Side-chain choices in a minibinder against a MIP18 family-like protein

Target, a MIP18 family-like domain-containing protein from Spirochaetota: MDPEIKRRIDAALSRVKEPQSELPIVDLGLIHNINVNEIEKRIRLVLGIGTWRFQCPACSAINGVLKESITRRLREEFQAEFPDFAIEIE

Starting minibinder, 82 residues: SREELEEELIEVLRKGAKKAKSREEARIAAMAIVFMDMLLKEKLVSEKDLKELIELFKELNARGGDAEEAAKIIEEYARRNN

Backbone model:
Amino acid sequence: MDPEIKRRIDAALSRVKEPQSELPIVDLGLIHNINVNEIEKRIRLVLGIGTWRFQCPACSAINGVLKESITRRLREEFQAEFPDFAIEIE
Amino acid sequence: SREELEEELIEVLRKGAKKAKSREEARIAAMAIVFMDMLLKEKLVSEKDLKELIELFKELNARGGDAEEAAKIIEEYARRNN
């Protein structure tokens, strides 16, 4: 991977916080993998939110809420940093 | 107002979350805050309970309680009131 692209990825990641807690996502360890295709202009981020530890009817939604909020922020930051790239987040 | 109490509760939890000492603790804190925010948005917390939870989490923060303790408080509240 081009070192400049890697630097820009790391910078974009550093600007993303989880909206509810305001904790930086780099501190949460929520990104499992980043795949860059420079020829096709695609960046794929694979999230690993994990399982919520609580067992209650309302608890099953927590991972979804967290994933949606993180996905939205990541898409915003990566689209701004890499306007020529298609950003895919899983 | 109720909105002010809700904002205060979330901010108290955020202050505790900033003290997390590991990635695992930080993740628990973030999920606990998301859970609390969801309970507030669903109107599952009375104003009386809001005031009590604010004081409880302020006390937890003051004595150095961790994110696991905070998460247990929220889980028990949700279970008891559902």

The site on the target combined a largely polar loop, E18 to L23, with a hydrophobic surface formed by L28, W52, F54 and the helix carrying I62 and V65. Binder helix 1 met the loop, helix 2 lay across both regions, and helix 4 reached target R53 and F54. All structures and effects on binding were computed predictions, not measurements. Each round mutated the working design, the best binder up to that point.

1. R14K was predicted to diminish binding. In binder helix 1, R14 had hydrogen-bonded to the backbone of target Q20, rested against S21 and formed a salt bridge with E22. With lysine, the binder could not be placed reliably. Lysine kept the charge, so the longer reach and multiple hydrogen-bond donors of arginine probably mattered.

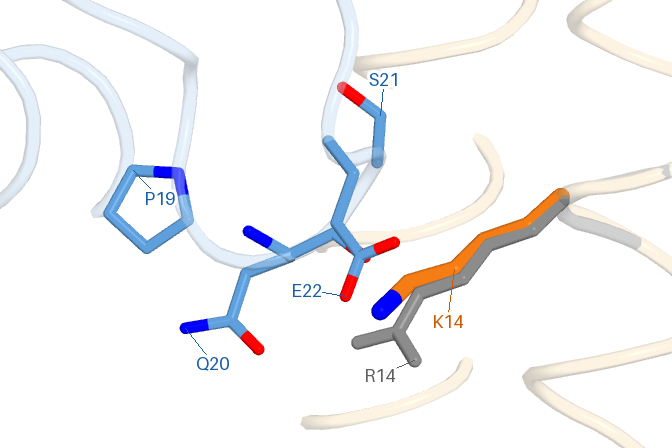
R14K, laid onto the earlier design's pose, with the old side chain gray, the new one orange and target P19, Q20, S21 and E22 blue. These views use one predicted model apiece and draw its polar contacts as dashes; the text goes by what most predictions agree on, which may be fewer bonds.

2. I33F underperformed in silico. I33, in binder helix 2, had fitted against target Q20 and S21, and the variant had no dependable binding mode. A rigid aromatic ring may have been too bulky so close to the loop.

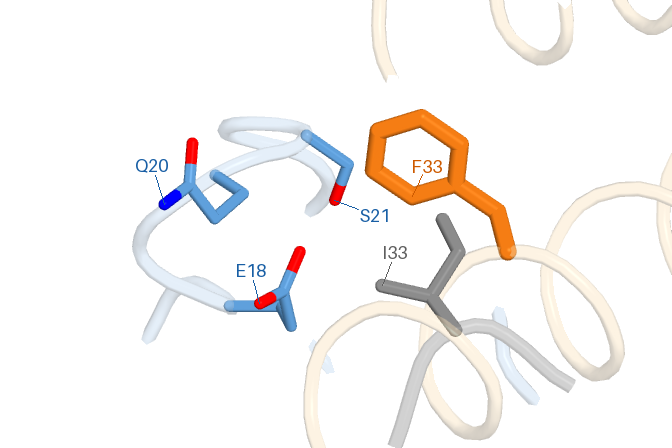
I33F beside target E18, Q20 and S21.

3. With R14Y+A26V, predicted affinity fell sharply. Tyrosine could not reproduce the salt bridge from binder R14 to target E22, while valine enlarged a helix 2 residue that had only grazed target L23, D27 and L28. The modelled complex became uncertain, and either mutation could have contributed.

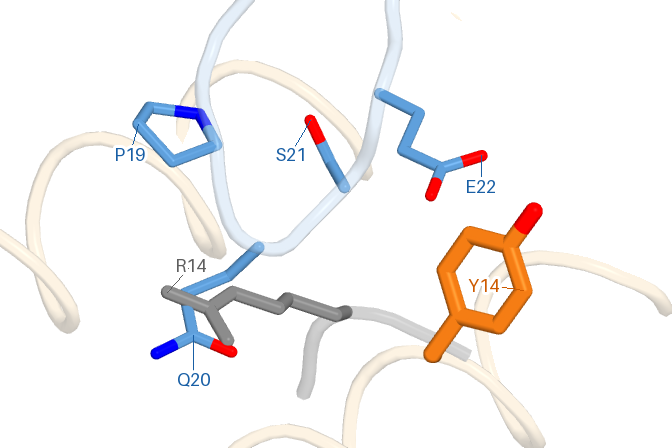
R14Y near target P19, Q20, S21 and E22.

4. M38F left predicted affinity about the same. This helix 2 side chain exchanged contact with target A58 for I62, and binder K72 picked up target F54. One hydrophobic contact apparently stood in for another, and the working design kept methionine.

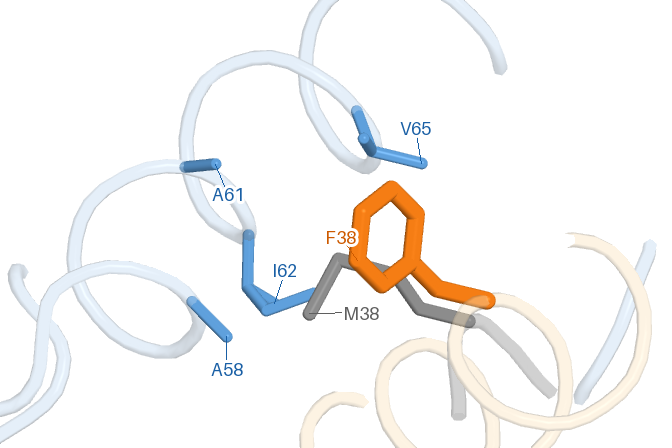
M38F with target A58, A61, I62 and V65.

5. I33S+E68Q was predicted to diminish binding. Serine removed most of the nonpolar surface that binder I33 had offered target Q20 and S21, and glutamine removed the helix 4 charge that had paired with target R53. No reliable placement emerged, and the two effects could not be separated.

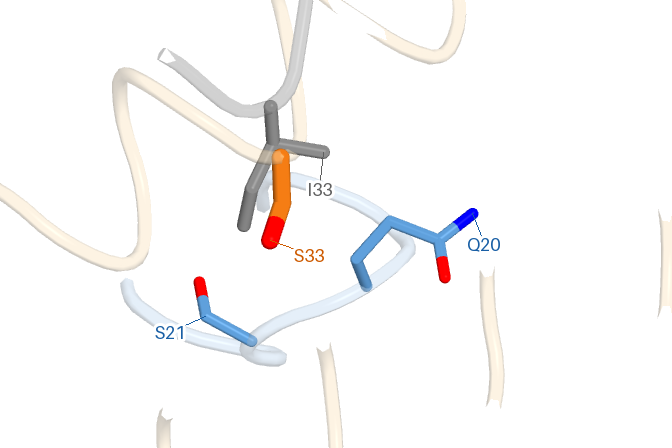
I33S next to target Q20 and S21.

6. Predicted affinity fell with M31I. From binder helix 2, M31 had spanned target W52 and I62. Isoleucine touched target L28, W52 and F54 but no longer I62, while binder R14 and V34 lost their packing against target S21 and Q20, respectively. The shorter, branched side chain seemed less able to reach the target helix.

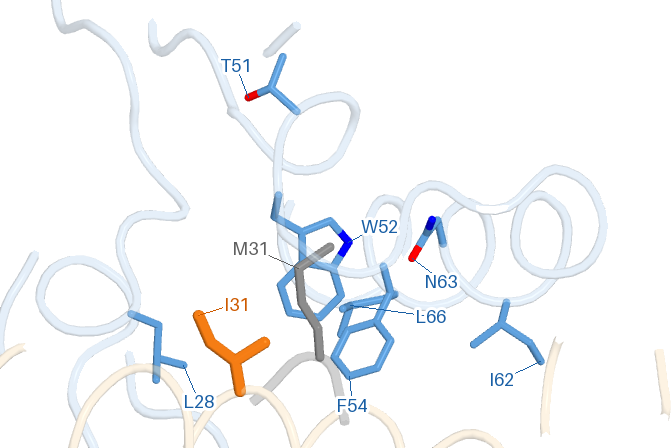
M31I among target L28, W52, F54 and I62.

7. F35V+K72E performed on a par with the working design in silico and was not kept. F35, in binder helix 2, had contacted target W52, C56, A58, C59 and I62, whereas valine only brushed I62. Binder position 72 lost its marginal contact with target R53 and F54, and binder V34 left target V65. The contacts did not explain why so much lost packing cost so little.

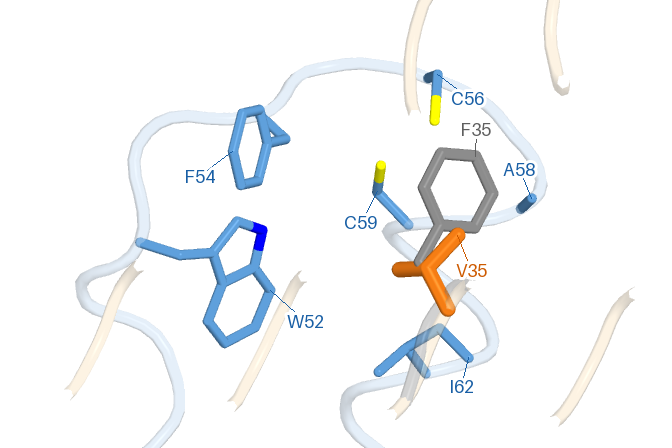
F35V with target W52, C56, A58, C59 and I62.

8. M31L underperformed in silico. Leucine settled against target L28, L30 and W52 and, like isoleucine, missed I62. The binder shifted and made some new contacts, including a hydrogen bond from its R14 to target Q20, but R14 lost its packing on the loop and its salt bridge with target E22. Even a conservative mutation could thus rearrange contacts on another helix.

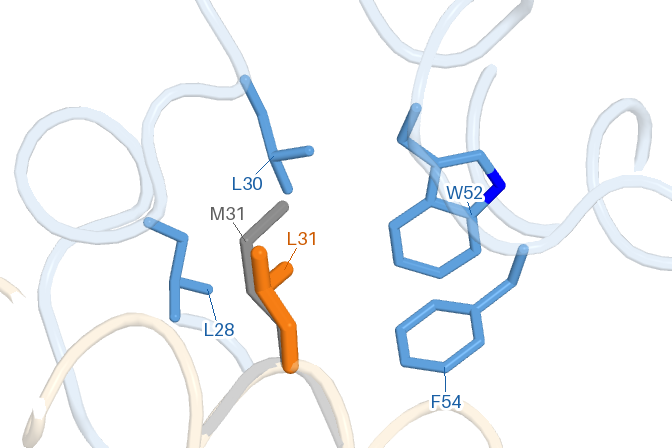
M31L, with the old binder laid onto the new pose, near target L28, L30, W52 and F54.

9. R27S+V34Y was predicted to diminish binding greatly. In binder helix 2, R27 had hydrogen-bonded to the backbone of target L28, and V34 had nestled among target Q20, I62 and V65. The variant could not be docked with confidence. Serine may have been too short, tyrosine too large, or both.

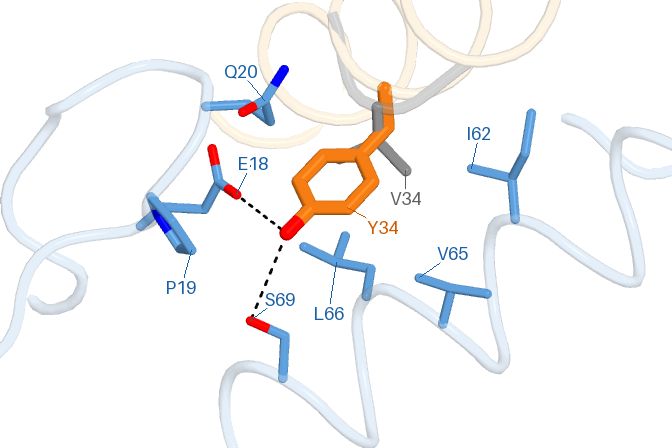
V34Y among target E18, Q20, I62, V65 and L66.

10. With M31Y, predicted affinity rose sharply, and this variant became the working design. Tyrosine kept the contact with target I62 and traded W52 for R53. Binder V34 gained target L66, although binder E75 lost target F54. Set beside isoleucine and leucine, the result suggested that position 31 needed to reach the target helix, and that a long aromatic side chain filled the space better than flexible methionine.

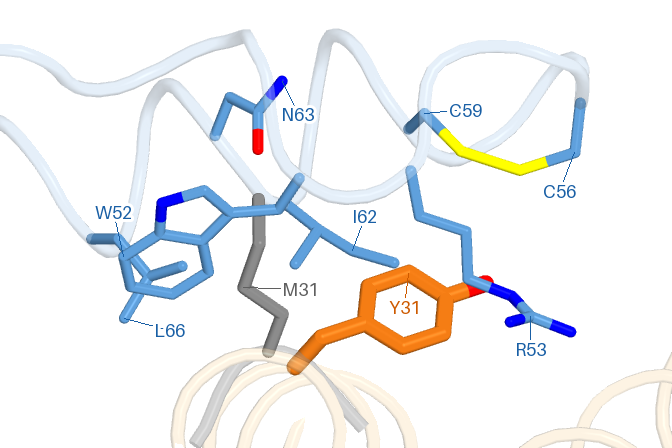
M31Y with target W52, R53, I62, N63 and L66.

11. A30Q+F35L underperformed the new working design in silico. In binder helix 2, A30 had touched target L28, and glutamine added E18 and S21. Leucine gave up the hold of binder F35 on target A58 and I62, and binder V34 lost target V65 and L66. Those losses along the target helix may have outweighed gains elsewhere, but neither mutation was tested alone.

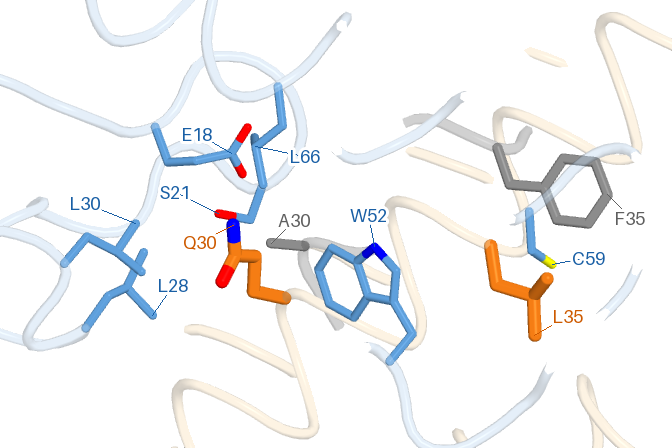
A30Q+F35L near target E18, S21, L28, W52, C59 and L66.

12. A30V was predicted to boost binding and joined M31Y in the working design. Where alanine had met only target L28, valine also reached E18, L23, W52 and L66. Its two extra methyl groups probably filled a gap between the target's loop and its hydrophobic surface, without burying a polar group.

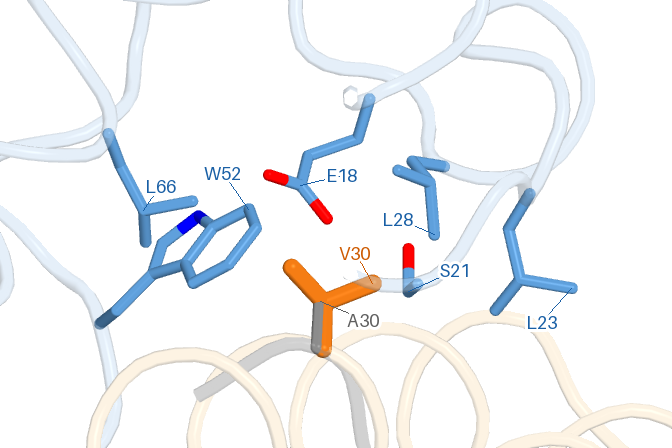
A30V surrounded by target E18, L23, L28, W52 and L66.

13. Predicted affinity fell steeply with R14L. Leucine could supply neither the hydrogen bond to the backbone of target Q20 nor the salt bridge with E22, and the binder's position became uncertain. The improved packing of helix 2 apparently could not replace this polar anchor.

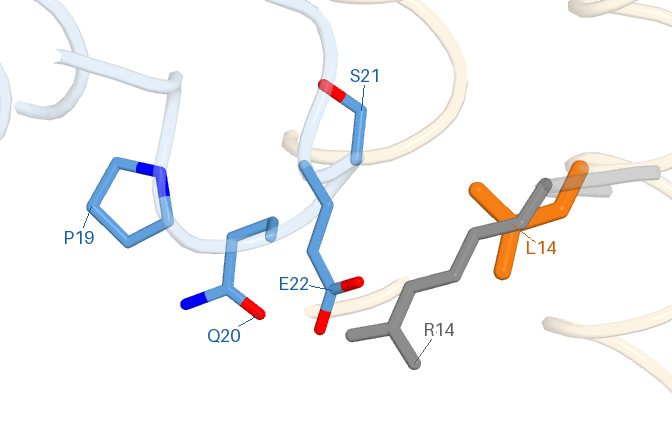
R14L beside target P19, Q20, S21 and E22.

14. R23P+D49E made no clear difference to predicted binding and was not carried forward. R23, in binder helix 2, had lain against target L28 and G29, which proline only skimmed, and binder R27 lost a hydrogen bond it had acquired to the backbone of target G29. Position 49, in binder helix 3, made no lasting target contact with either side chain. The lost interactions therefore seemed dispensable.

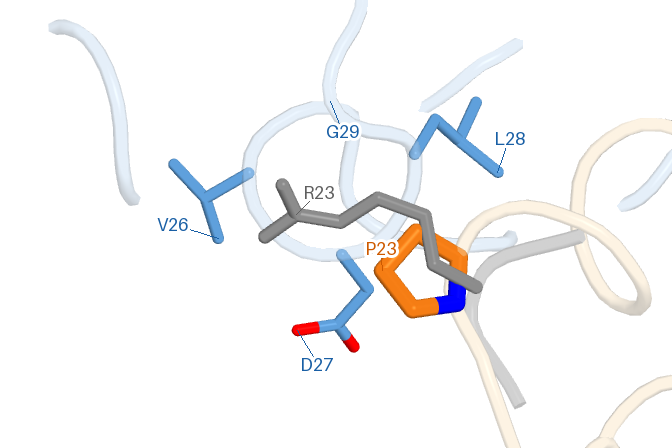
R23P near target V26, D27, L28 and G29.

15. M38W underperformed in silico. In this working design, binder M38 touched target A61 and I62, but tryptophan retained only I62. The bond from binder R27 to target G29 also disappeared, though that loss had been tolerated in the previous round. Since phenylalanine had been neutral in the starting design, the larger ring system may have exceeded the available room.

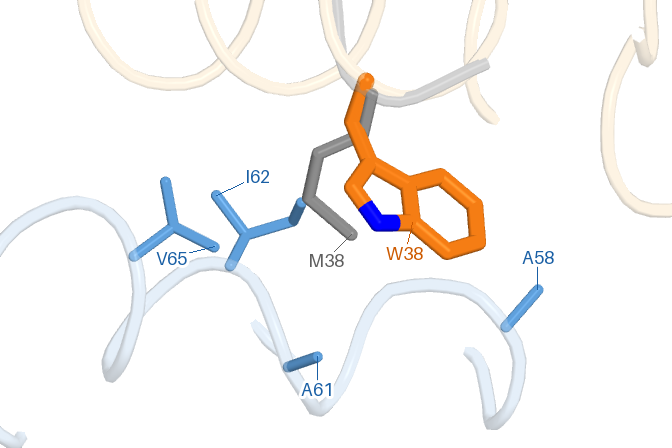
M38W with target A58, A61, I62 and V65.

16. R14Y+M38L was predicted to diminish binding severely. The pair removed the binder's arginine from target Q20 to E22 and altered the side chain facing target A61 and I62, leaving no trustworthy model of the complex. The single mutations at binder position 14 made R14Y the likelier cause, but the effect of M38L remained unknown.

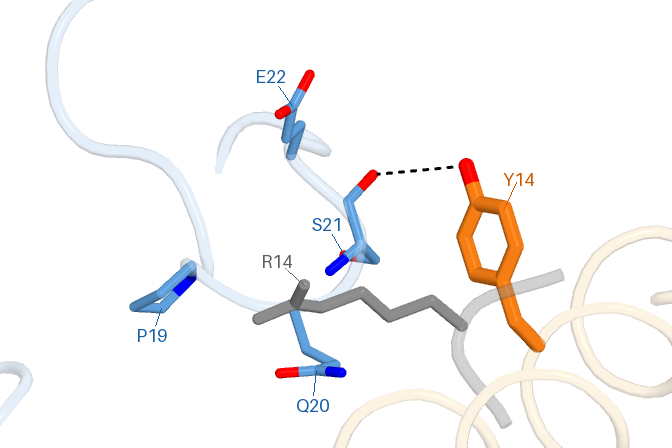
R14Y alongside target P19, Q20, S21 and E22.

17. R23K+E75M outperformed the working design in silico, and both mutations were kept. Binder position 23 moved from target L28 and G29 to D27. In helix 4, methionine gave up the salt bridge with target R53 and lay against F54 and C56. Binder Y31 also left target R53, gaining W52, L66 and a hydrogen bond to N63, while binder V30 lost target W52 and binder R27 its bond to target G29. A better fit to the hydrophobic surface was a plausible explanation, but neither mutation could be credited alone.

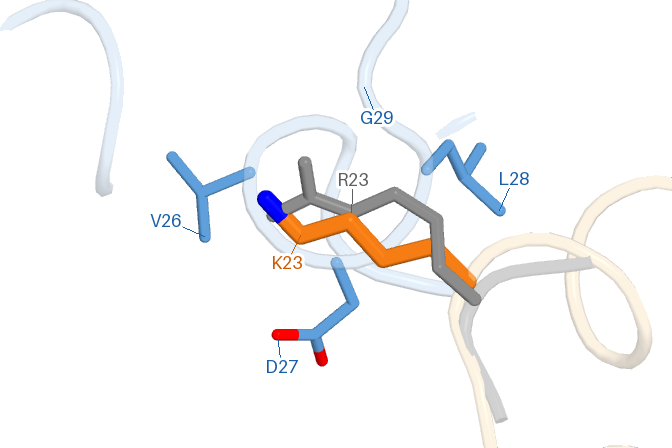
R23K beside target V26, D27, L28 and G29.

The best design overall carried R23K+A30V+M31Y+E75M and far outperformed the start in silico, with a confidently predicted interface.

Final sequence: SREELEEELIEVLRKGAKKAKSKEEARIAVYAIVFMDMLLKEKLVSEKDLKELIELFKELNARGGDAEEAAKIIMEYARRNN

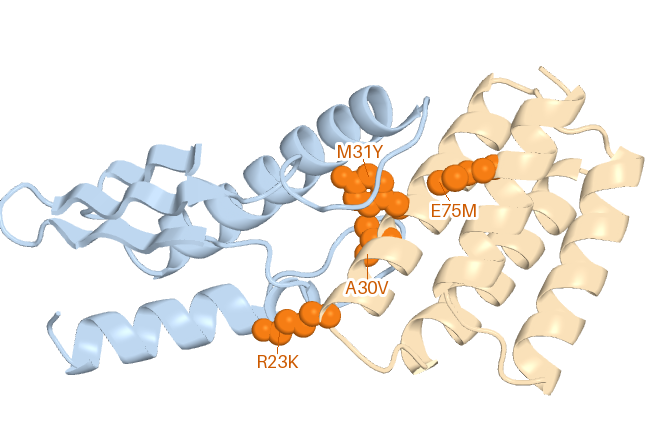
The whole final complex, with the target pale blue, the binder pale orange and the side chains that differ from the start as orange spheres.

Against this target, the predictions favored a polar anchor beside a closely fitted hydrophobic core. The anchor was arginine at binder position 14, engaging the backbone of target Q20 and the charge of E22. Every variant that replaced it fared worse, even with lysine. The core did best with tyrosine at binder position 31, spanning target W52, F54, I62 and L66 and hydrogen-bonding to N63, and with a compact valine at binder position 30, against target E18, L28 and L66.

Around these, the favored binder retained R27 at the backbone of target L28, I33 against the target loop, and V34, F35 and M38 along the target helix, although R27, V34 and F35 were changed only in pairs, and F35 was once replaced without clear cost. Binder K23 near target D27 and binder M75 on target F54 and C56 were favored as a combination. The predictions argued against short, branched side chains at binder position 31, and against bulky rings where space appeared limited: phenylalanine at 33, tryptophan at 38 and possibly tyrosine at 34.